# An antibody Fv against a DUF2188 domain-containing protein

Target, a bacterial DUF2188 domain-containing protein: MENSSKIHYKGWEIVPLAVPTTDGKWSASCDIERATAEGLEVFEGSTMQFVRDDEDGAIAAACEEAVRQIDNIIANPLVRLA

Starting Fv (heavy chain H: and light chain L:, each numbered sequentially): VH: QVQLQESGPGLVKPSETLSLTCTVSGFDIRLRKWHWVRQAPGKGLEWLGVIDGRGTPGYNTPFTSRLTISVDTSKNQFSLKLSSVTAADTAVYYCARMVLLAFDHWGQGTLVTVSS VL: EIVLTQSPDFQSVTPKEKVTITCRASQSVVPLLHWYQQKPDQSPKLLIKHATLLESGIPSRFSGSGSGTDFTLTINSLEAEDAATYYCQQGFEYPYTFGQGTKLEIK

Backbone model:
Amino acid sequence: MENSSKIHYKGWEIVPLAVPTTDGKWSASCDIERATAEGLEVFEGSTMQFVRDDEDGAIAAACEEAVRQIDNIIANPLVRLA
Amino acid sequence: QVQLQESGPGLVKPSETLSLTCTVSGFDIRLRKWHWVRQAPGKGLEWLGVIDGRGTPGYNTPFTSRLTISVDTSKNQFSLKLSSVTAADTAVYYCARMVLLAFDHWGQGTLVTVSS
Amino acid sequence: EIVLTQSPDFQSVTPKEKVTITCRASQSVVPLLHWYQQKPDQSPKLLIKHATLLESGIPSRFSGSGSGTDFTLTINSLEAEDAATYYCQQGFEYPYTFGQGTKLEIK
């Protein structure tokens, strides 16, 4: 079920991670990955958490940020994420 | 293999309550979110609402006062009740599963006609 | 609420031709735009998720493109079995919404 857990965007895979919070909301972030000849490159999204009332809303917000990050990488290919 | 099947009465009188059940097989209902979508004859698709495995529902705004979605995890089922129906509620009703914000599995649909 | 506008509403198409259907969103939905096929008296079937990813079991003549607000479904060599109504759907925010549909018929 690998495809059902990832969102493909411009040659990258966006991997949402969502957890419930103690106040009944959801916190989500997305890692971004790409396959290379050497293996899977993974960039952690843990520094950008999106809190929403429901899980899907949190994931959509985190996905929007992941798209921004991927677009920035494509526009400036020498930039590496931390 | 995941399968969804709607069941319930196909004819409902105006002002009464439309009641449908979706039975899920091949997947634990607690692990995903479950949706109702309807389609009036010859028309497009309209999202009605969602429920998670804990029983927390969400409703499309026009239906907030009339729509109740519930879950019975012991039967692996979720249900829809729409009160005070009119002819405008005549539609094919689908249950569907959402994964990563797309509807990957749909029931066969059941036509509900609201008629005197 | 996010409005999805499809074009065209209807198209009559000769087999083996290329078909393009567009979906325009009233605001960005990033890549959270999906395409469904619905044949008469059937439920919708997911064709393409996240704008470009072909669902398992869908013929490779189907493809999707776009991001943000402008999206396209392409059928590269139409077959008779592709006569159906096609819908786009956004998964970006509640309420989830569908385009009005595009009906394809075979000439």

All structures and binding effects described here are predicted by computation, and none has been measured.

## The acidic patch and the adjoining helix

Problem: Evaluate the effect of H:p.Leu101Ile + L:p.Leu32Asp on the binder's predicted affinity for the target.

Solution: Predicted affinity decreases sharply. In the starting design, H:Leu101 in CDR-H3 rests against target Asp56 and Ala60, and L:Leu32 in CDR-L1 against Ala60 and Cys63. The variant cannot be placed reliably on the target. Burying an aspartate against nonpolar helix residues is plausibly costly, but the branching of isoleucine could also matter. The starting Fv remains the working design.

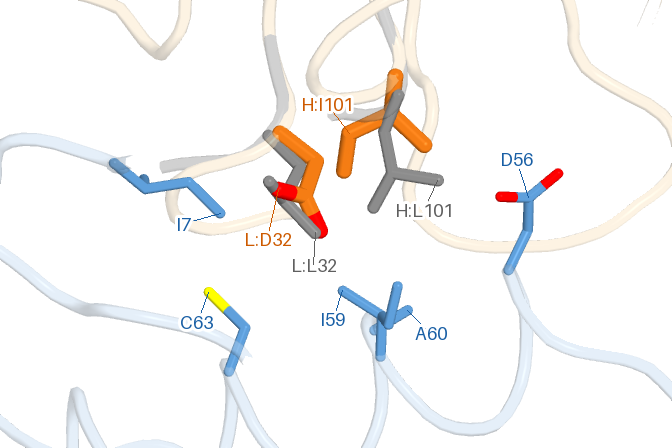
H:p.Leu101Ile + L:p.Leu32Asp is laid onto the earlier pose near target Asp56, Ala60 and Cys63, with old side chains gray, new ones orange and target residues blue. These views use one predicted model apiece and draw its polar contacts as dashes; only those that persist from model to model count as bonds in the text.

Problem: Should H:p.Arg54Lys + L:p.Tyr94Arg be considered a downgrade from the working design?

Solution: No, it is a large predicted upgrade. In CDR-L3, L:Arg94 lies against target Asp54 as the tyrosine does, and its positive charge adds a salt bridge. H:Lys33 also gains a salt bridge to target Glu55. In CDR-H2, H:Arg54 only grazes target Trp26, and its lysine replacement has no lasting contact. The contacts point to the light-chain mutation, although this pair cannot separate the effects. Both mutations enter the working design.

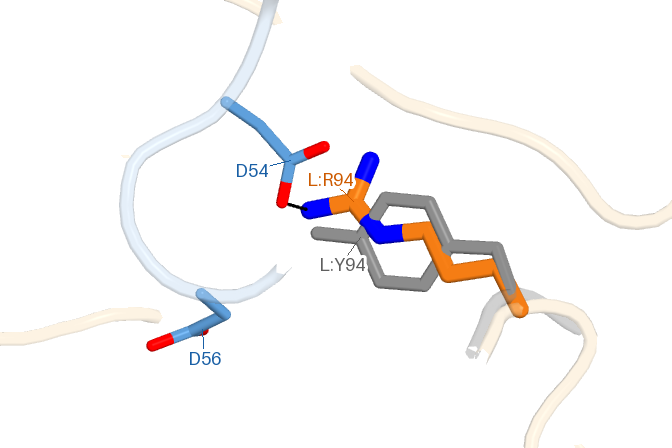
L:p.Tyr94Arg is shown beside target Asp54 and Asp56.

## CDR-L2 and CDR-L1 against strand and helix

Problem: Is the L:p.His50Gln variant expected to bind better or worse than the working design?

Solution: Much worse, according to the prediction. L:His50 in CDR-L2 sits against target Ile7. Glutamine keeps that contact and adds a hydrogen bond to the backbone of target His8, while H:Lys33 gains packing against target Asp56. These contacts do not explain the loss, a reminder that an extra hydrogen bond guarantees nothing. Histidine stays.

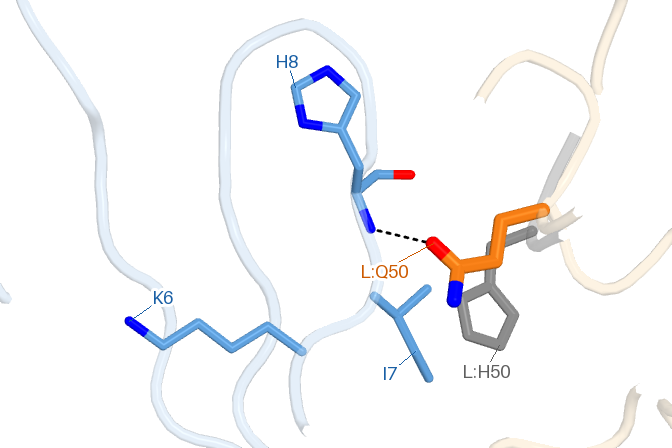
L:p.His50Gln is shown with target Lys6, Ile7 and His8.

Problem: Would L:p.Val30Ala leave the binder holding the target any differently?

Solution: Yes, it is predicted to bind far more weakly. L:Val30 in CDR-L1 meets Glu64 and Val67 on the target helix, whereas alanine scarcely reaches Val67. Neighboring L:Pro31 and L:Leu32 both lose target Cys63, although H:Lys33 gains packing against Asp56. Valine's bulk probably helps seat this whole stretch of the loop, and it is retained.

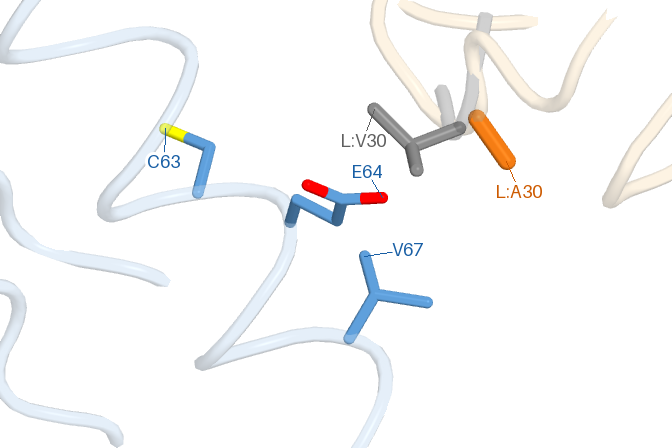
L:p.Val30Ala is shown against target Cys63, Glu64 and Val67.

Problem: Does L:p.Pro31Ser reduce the binder's predicted affinity?

Solution: Yes, it greatly reduces predicted affinity. L:Pro31 nestles among target Tyr9, Cys63 and Val67, where strand meets helix. The serine variant has no dependable bound structure, so its contacts are unknown. A small polar side chain is presumably a poor match for this largely hydrophobic spot. The mutation is not kept.

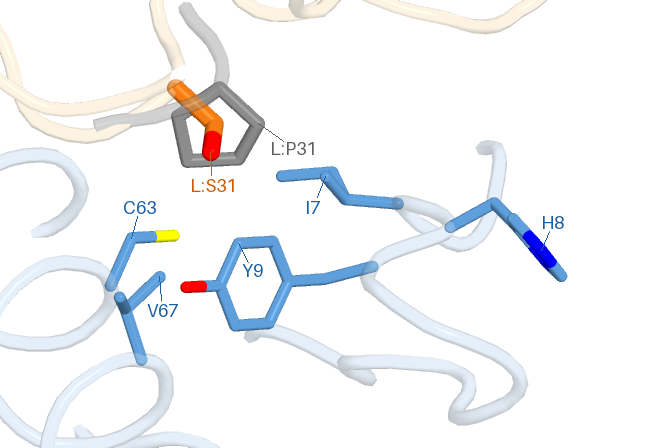
L:p.Pro31Ser is shown among target Tyr9, Cys63 and Val67.

## Around CDR-H3 and CDR-L3

Problem: Evaluate the effect of H:p.Leu101Lys + L:p.Arg94Tyr on computed affinity.

Solution: Computed affinity decreases steeply. The mutations remove both the leucine lying against target Asp56 and Ala60 and the arginine paired with target Asp54, and no trustworthy binding arrangement emerges. Lysine might seem suited to Asp56, but it could also bring charge against nonpolar Ala60. Either mutation may contribute, and neither is carried forward.

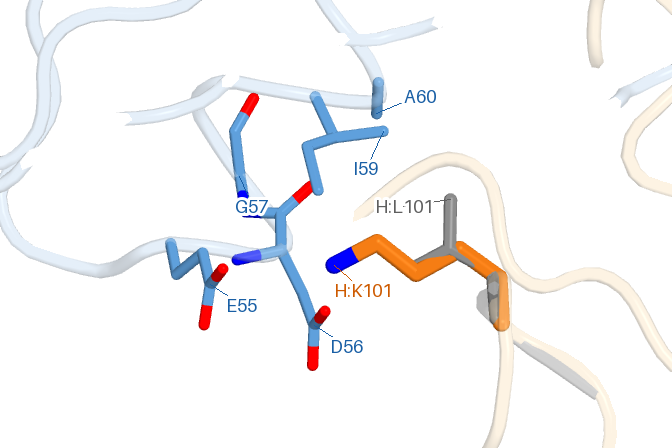
H:p.Leu101Lys is laid onto the earlier pose near target Asp56, Ile59 and Ala60.

Problem: We would like to know whether L:p.Arg94His counts as a downgrade from the working design.

Solution: Yes, it is a predicted downgrade. Arginine packs against target Asp54 and forms a salt bridge with it, while histidine only brushes it. The bridge from H:Lys33 to target Glu55 disappears too. Histidine is shorter and mostly uncharged at neutral pH, so this single mutation suggests that reach and positive charge matter here. L:Arg94 stays.

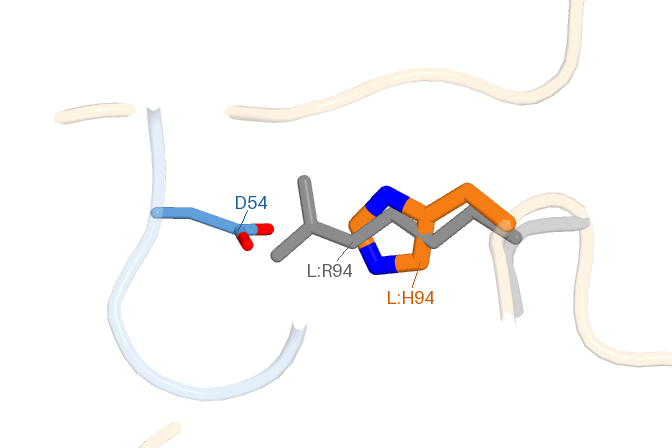
L:p.Arg94His is shown next to target Asp54.

Problem: Would the L:p.Phe92Met variant bind better or worse than the working design?

Solution: Neither; predicted binding is about the same. Methionine covers target Ala60 and Glu64, as L:Phe92 in CDR-L3 does. Nearby, L:Val30 trades target Glu64 for Tyr9, L:Pro31 trades Tyr9 for Ile7, and H:Leu101 loses Ala60. A long, flexible nonpolar side chain can apparently stand in for the ring. With no clear gain, the working design keeps phenylalanine.

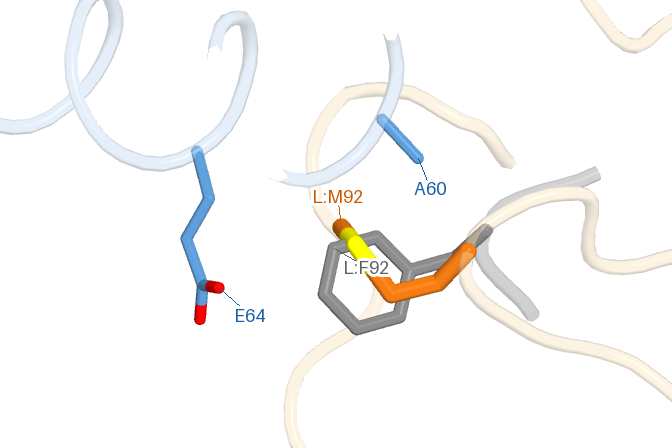
L:p.Phe92Met is shown over target Ala60 and Glu64.

Problem: Would H:p.Met98Phe make the Fv bind any differently from the working design?

Solution: Yes, it is predicted to bind more strongly. H:Met98 in CDR-H3 hardly reaches target Asp56, but phenylalanine settles against it. H:Lys33 gains packing against target Glu55 and Asp56, and H:Leu100 against Ile7. The broad, rigid ring may fill spare room and steady its neighbors. H:Phe98 joins the working design.

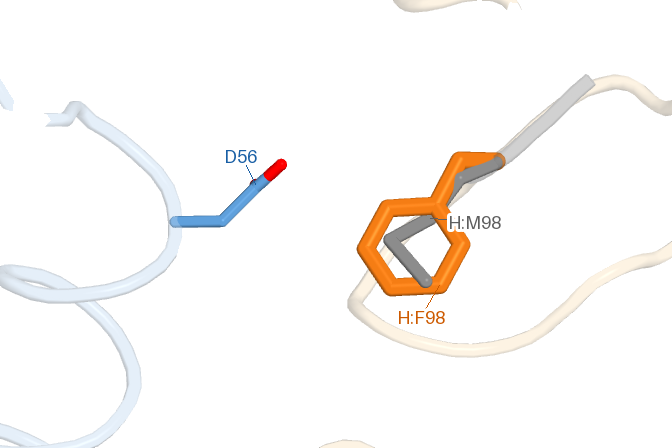
H:p.Met98Phe is shown beside target Asp56.

Problem: Does L:p.Phe92Glu + L:p.Arg94Tyr reduce the binder's expected affinity?

Solution: Yes, expected affinity falls by a wide margin. The variant gives up the ring covering target Ala60 and Glu64 along with the charge that pairs with Asp54, and its position on the target is uncertain. The new glutamate could be repelled by target Glu64, but its effect cannot be separated from the loss of arginine. Both mutations are dropped.

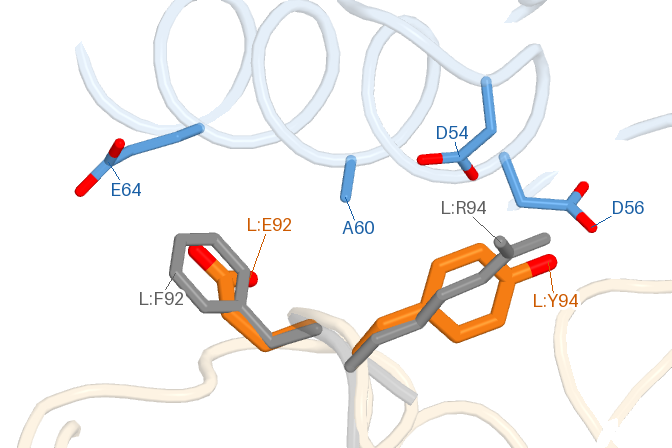
L:p.Phe92Glu + L:p.Arg94Tyr is laid onto the earlier pose near target Asp54, Ala60 and Glu64.

Problem: Evaluate the effect of L:p.Phe92Ile on modelled affinity.

Solution: Modelled affinity decreases. Isoleucine keeps phenylalanine's contact with target Glu64 but loses Ala60. CDR-L1 contacts change as well: L:Val30 swaps target Glu64 for Tyr9, L:Pro31 loses Tyr9, and L:Leu32 loses Ile7. Since methionine spans Ala60 and Glu64 and is tolerated, the position seems to need reach as well as hydrophobicity. L:Phe92 stays.

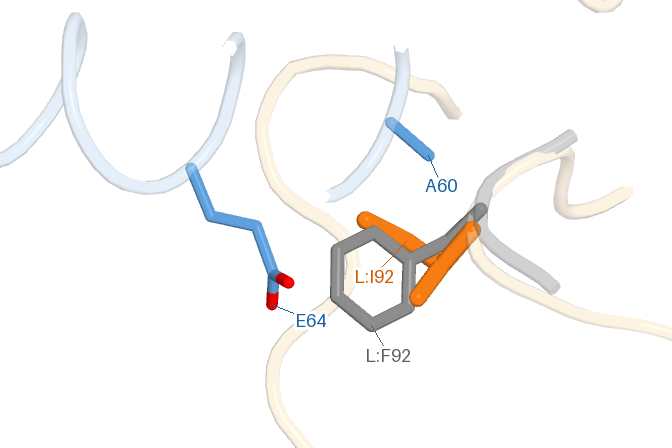
L:p.Phe92Ile is shown with target Ala60 and Glu64.

Problem: Should H:p.Leu100Gln + L:p.His50Trp be regarded as a downgrade from the working design?

Solution: Yes, it is a severe predicted downgrade. H:Leu100 lies along target Ser5, Lys6 and Ile7, and L:His50 also meets Ile7. No reliable complex is obtained for the variant. Glutamine may forfeit nonpolar packing and tryptophan may crowd the strand, but neither is tested alone. The working design is unchanged.

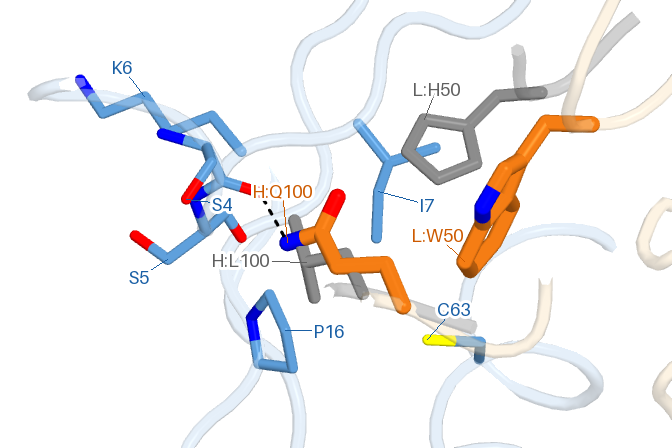
H:p.Leu100Gln + L:p.His50Trp is shown near target Ser5, Lys6, Ile7 and Pro16.

Problem: Is the L:p.Gly91Arg variant expected to bind better or worse than the working design?

Solution: It is expected to bind far worse. L:Gly91 in CDR-L3 makes only glancing contact with target Ala60, and the arginine variant has no well-defined bound position. There may be no room for a long side chain here, however attractive a positive charge near target Asp56 looks. Glycine could also be needed for the loop's shape, and it stays.

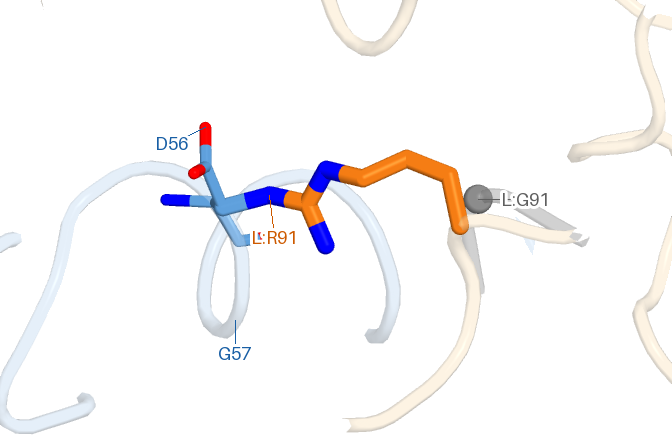
L:p.Gly91Arg is shown near target Asp56 and Gly57.

## CDR-L1 and the heavy-chain rim

Problem: Would L:p.Pro31Leu leave the Fv binding any differently from the working design?

Solution: No, predicted binding is essentially unchanged. Leucine retains proline's contact with target Tyr9 and picks up Ile7, but lets go of Cys63 and Val67. Meanwhile H:Leu100 and L:Leu32 both lose Ile7. Unlike serine, leucine offers a sizeable nonpolar surface, and its gains and losses appear to cancel. The mutation is not adopted.

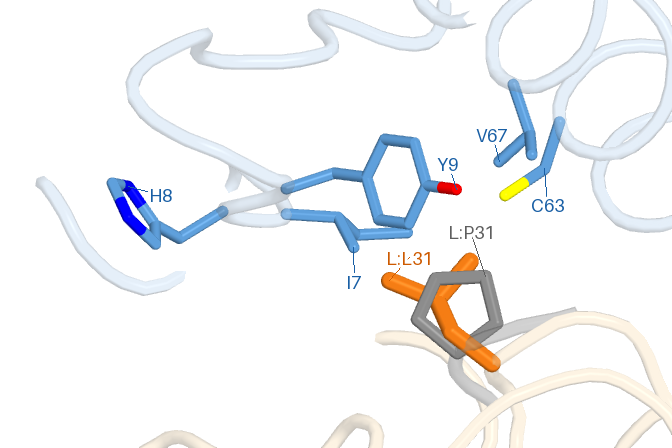
L:p.Pro31Leu is shown among target Ile7, Tyr9, Cys63 and Val67.

Problem: Does H:p.Lys54Asp reduce the binder's computed affinity?

Solution: No, it leaves computed affinity about as it is. Neither lysine nor aspartate at this CDR-H2 position touches the target consistently, which probably explains why reversing the charge matters so little. This also supports the inference that L:Arg94 accounts for the gain from the earlier pair. H:Lys54 remains.

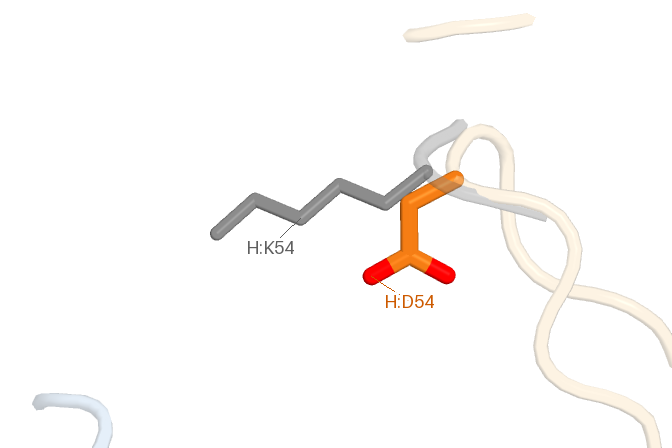
H:p.Lys54Asp is shown with no target residue close enough to draw.

Problem: Evaluate the effect of L:p.Pro31Ile on predicted affinity.

Solution: Predicted affinity increases. Isoleucine keeps proline's contacts with target Tyr9 and Val67 but not Cys63, and L:Leu32 loses target Ile7. The contacts alone therefore do not account for the gain. One possibility is that a side chain branched close to the backbone fits snugly between Tyr9 and Val67, whereas leucine turns toward the strand and serine is too small and polar. L:Ile31 enters the working design.

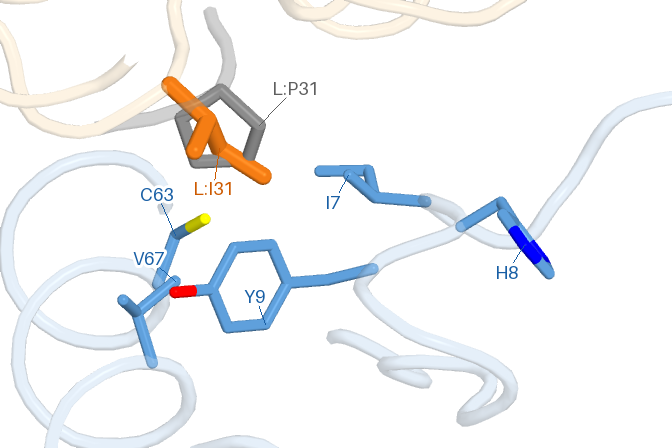
L:p.Pro31Ile is shown among target Tyr9, Cys63 and Val67.

Problem: We would like to know whether H:p.Arg32Tyr is a downgrade from the working design.

Solution: No, the prediction is essentially a lateral move. Neither arginine nor tyrosine at this CDR-H1 position holds a persistent contact with the target. Unlike its neighbor H:Lys33, it seems to lie outside the binding surface. Arginine stays.

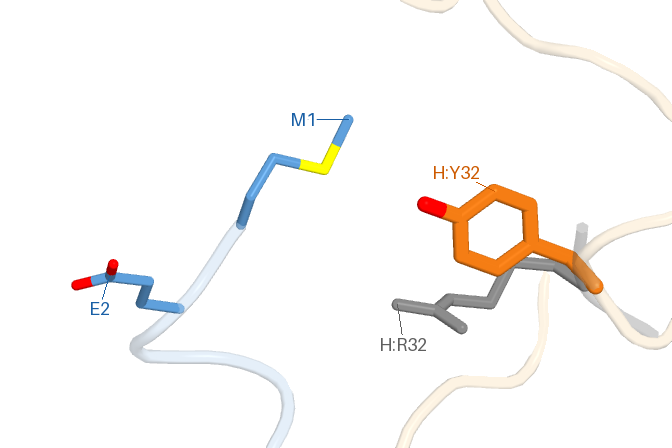
H:p.Arg32Tyr is shown with target Met1 and Glu2.

## The interface as a whole

The best design overall carries H:p.Arg54Lys + H:p.Met98Phe + L:p.Pro31Ile + L:p.Tyr94Arg. It is predicted to bind far better than the starting Fv, and its interface is modelled with confidence.

Its sequence: VH: QVQLQESGPGLVKPSETLSLTCTVSGFDIRLRKWHWVRQAPGKGLEWLGVIDGKGTPGYNTPFTSRLTISVDTSKNQFSLKLSSVTAADTAVYYCARFVLLAFDHWGQGTLVTVSS VL: EIVLTQSPDFQSVTPKEKVTITCRASQSVVILLHWYQQKPDQSPKLLIKHATLLESGIPSRFSGSGSGTDFTLTINSLEAEDAATYYCQQGFERPYTFGQGTKLEIK

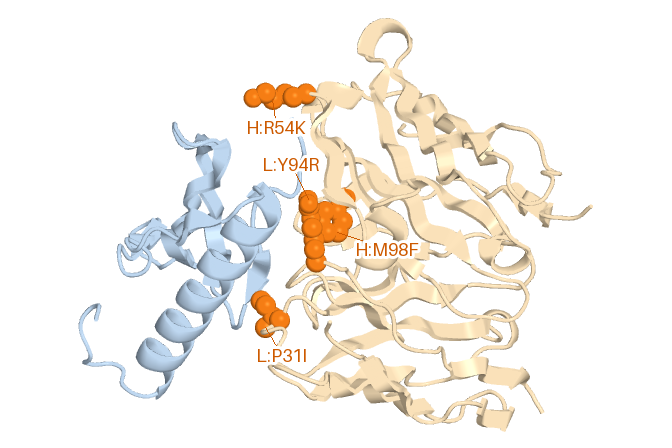
The whole final complex is shown with the target pale blue, the binder pale orange and the side chains that differ from the start as orange spheres.

The predictions favor positive charges aimed at the target's acidic patch: L:Arg94 at Asp54, and H:Lys33 at Glu55 and Asp56. Histidine does not match arginine at L:94, while the case for H:Lys33 rests on its contacts alone. Beside these, phenylalanine is preferred to methionine at H:98, against target Asp56.

Along the target's helix and strand, the predictions favor nonpolar side chains of particular shapes. These are valine over alanine at L:30, isoleucine at L:31 between target Tyr9 and Val67, and phenylalanine or methionine at L:92 across target Ala60 and Glu64. They also favor keeping L:His50 against target Ile7. Leucines at H:100, H:101 and L:32 complete the surface, although their replacements are tested only in pairs of mutations.

The changes they disfavor are alanine at L:30, serine at L:31, glutamine at L:50, isoleucine at L:92, arginine in place of L:Gly91 and, less certainly, charged or polar groups at the other nonpolar contacts. The mutations tested singly at H:32 and H:54, on the rim, make little difference to predicted binding.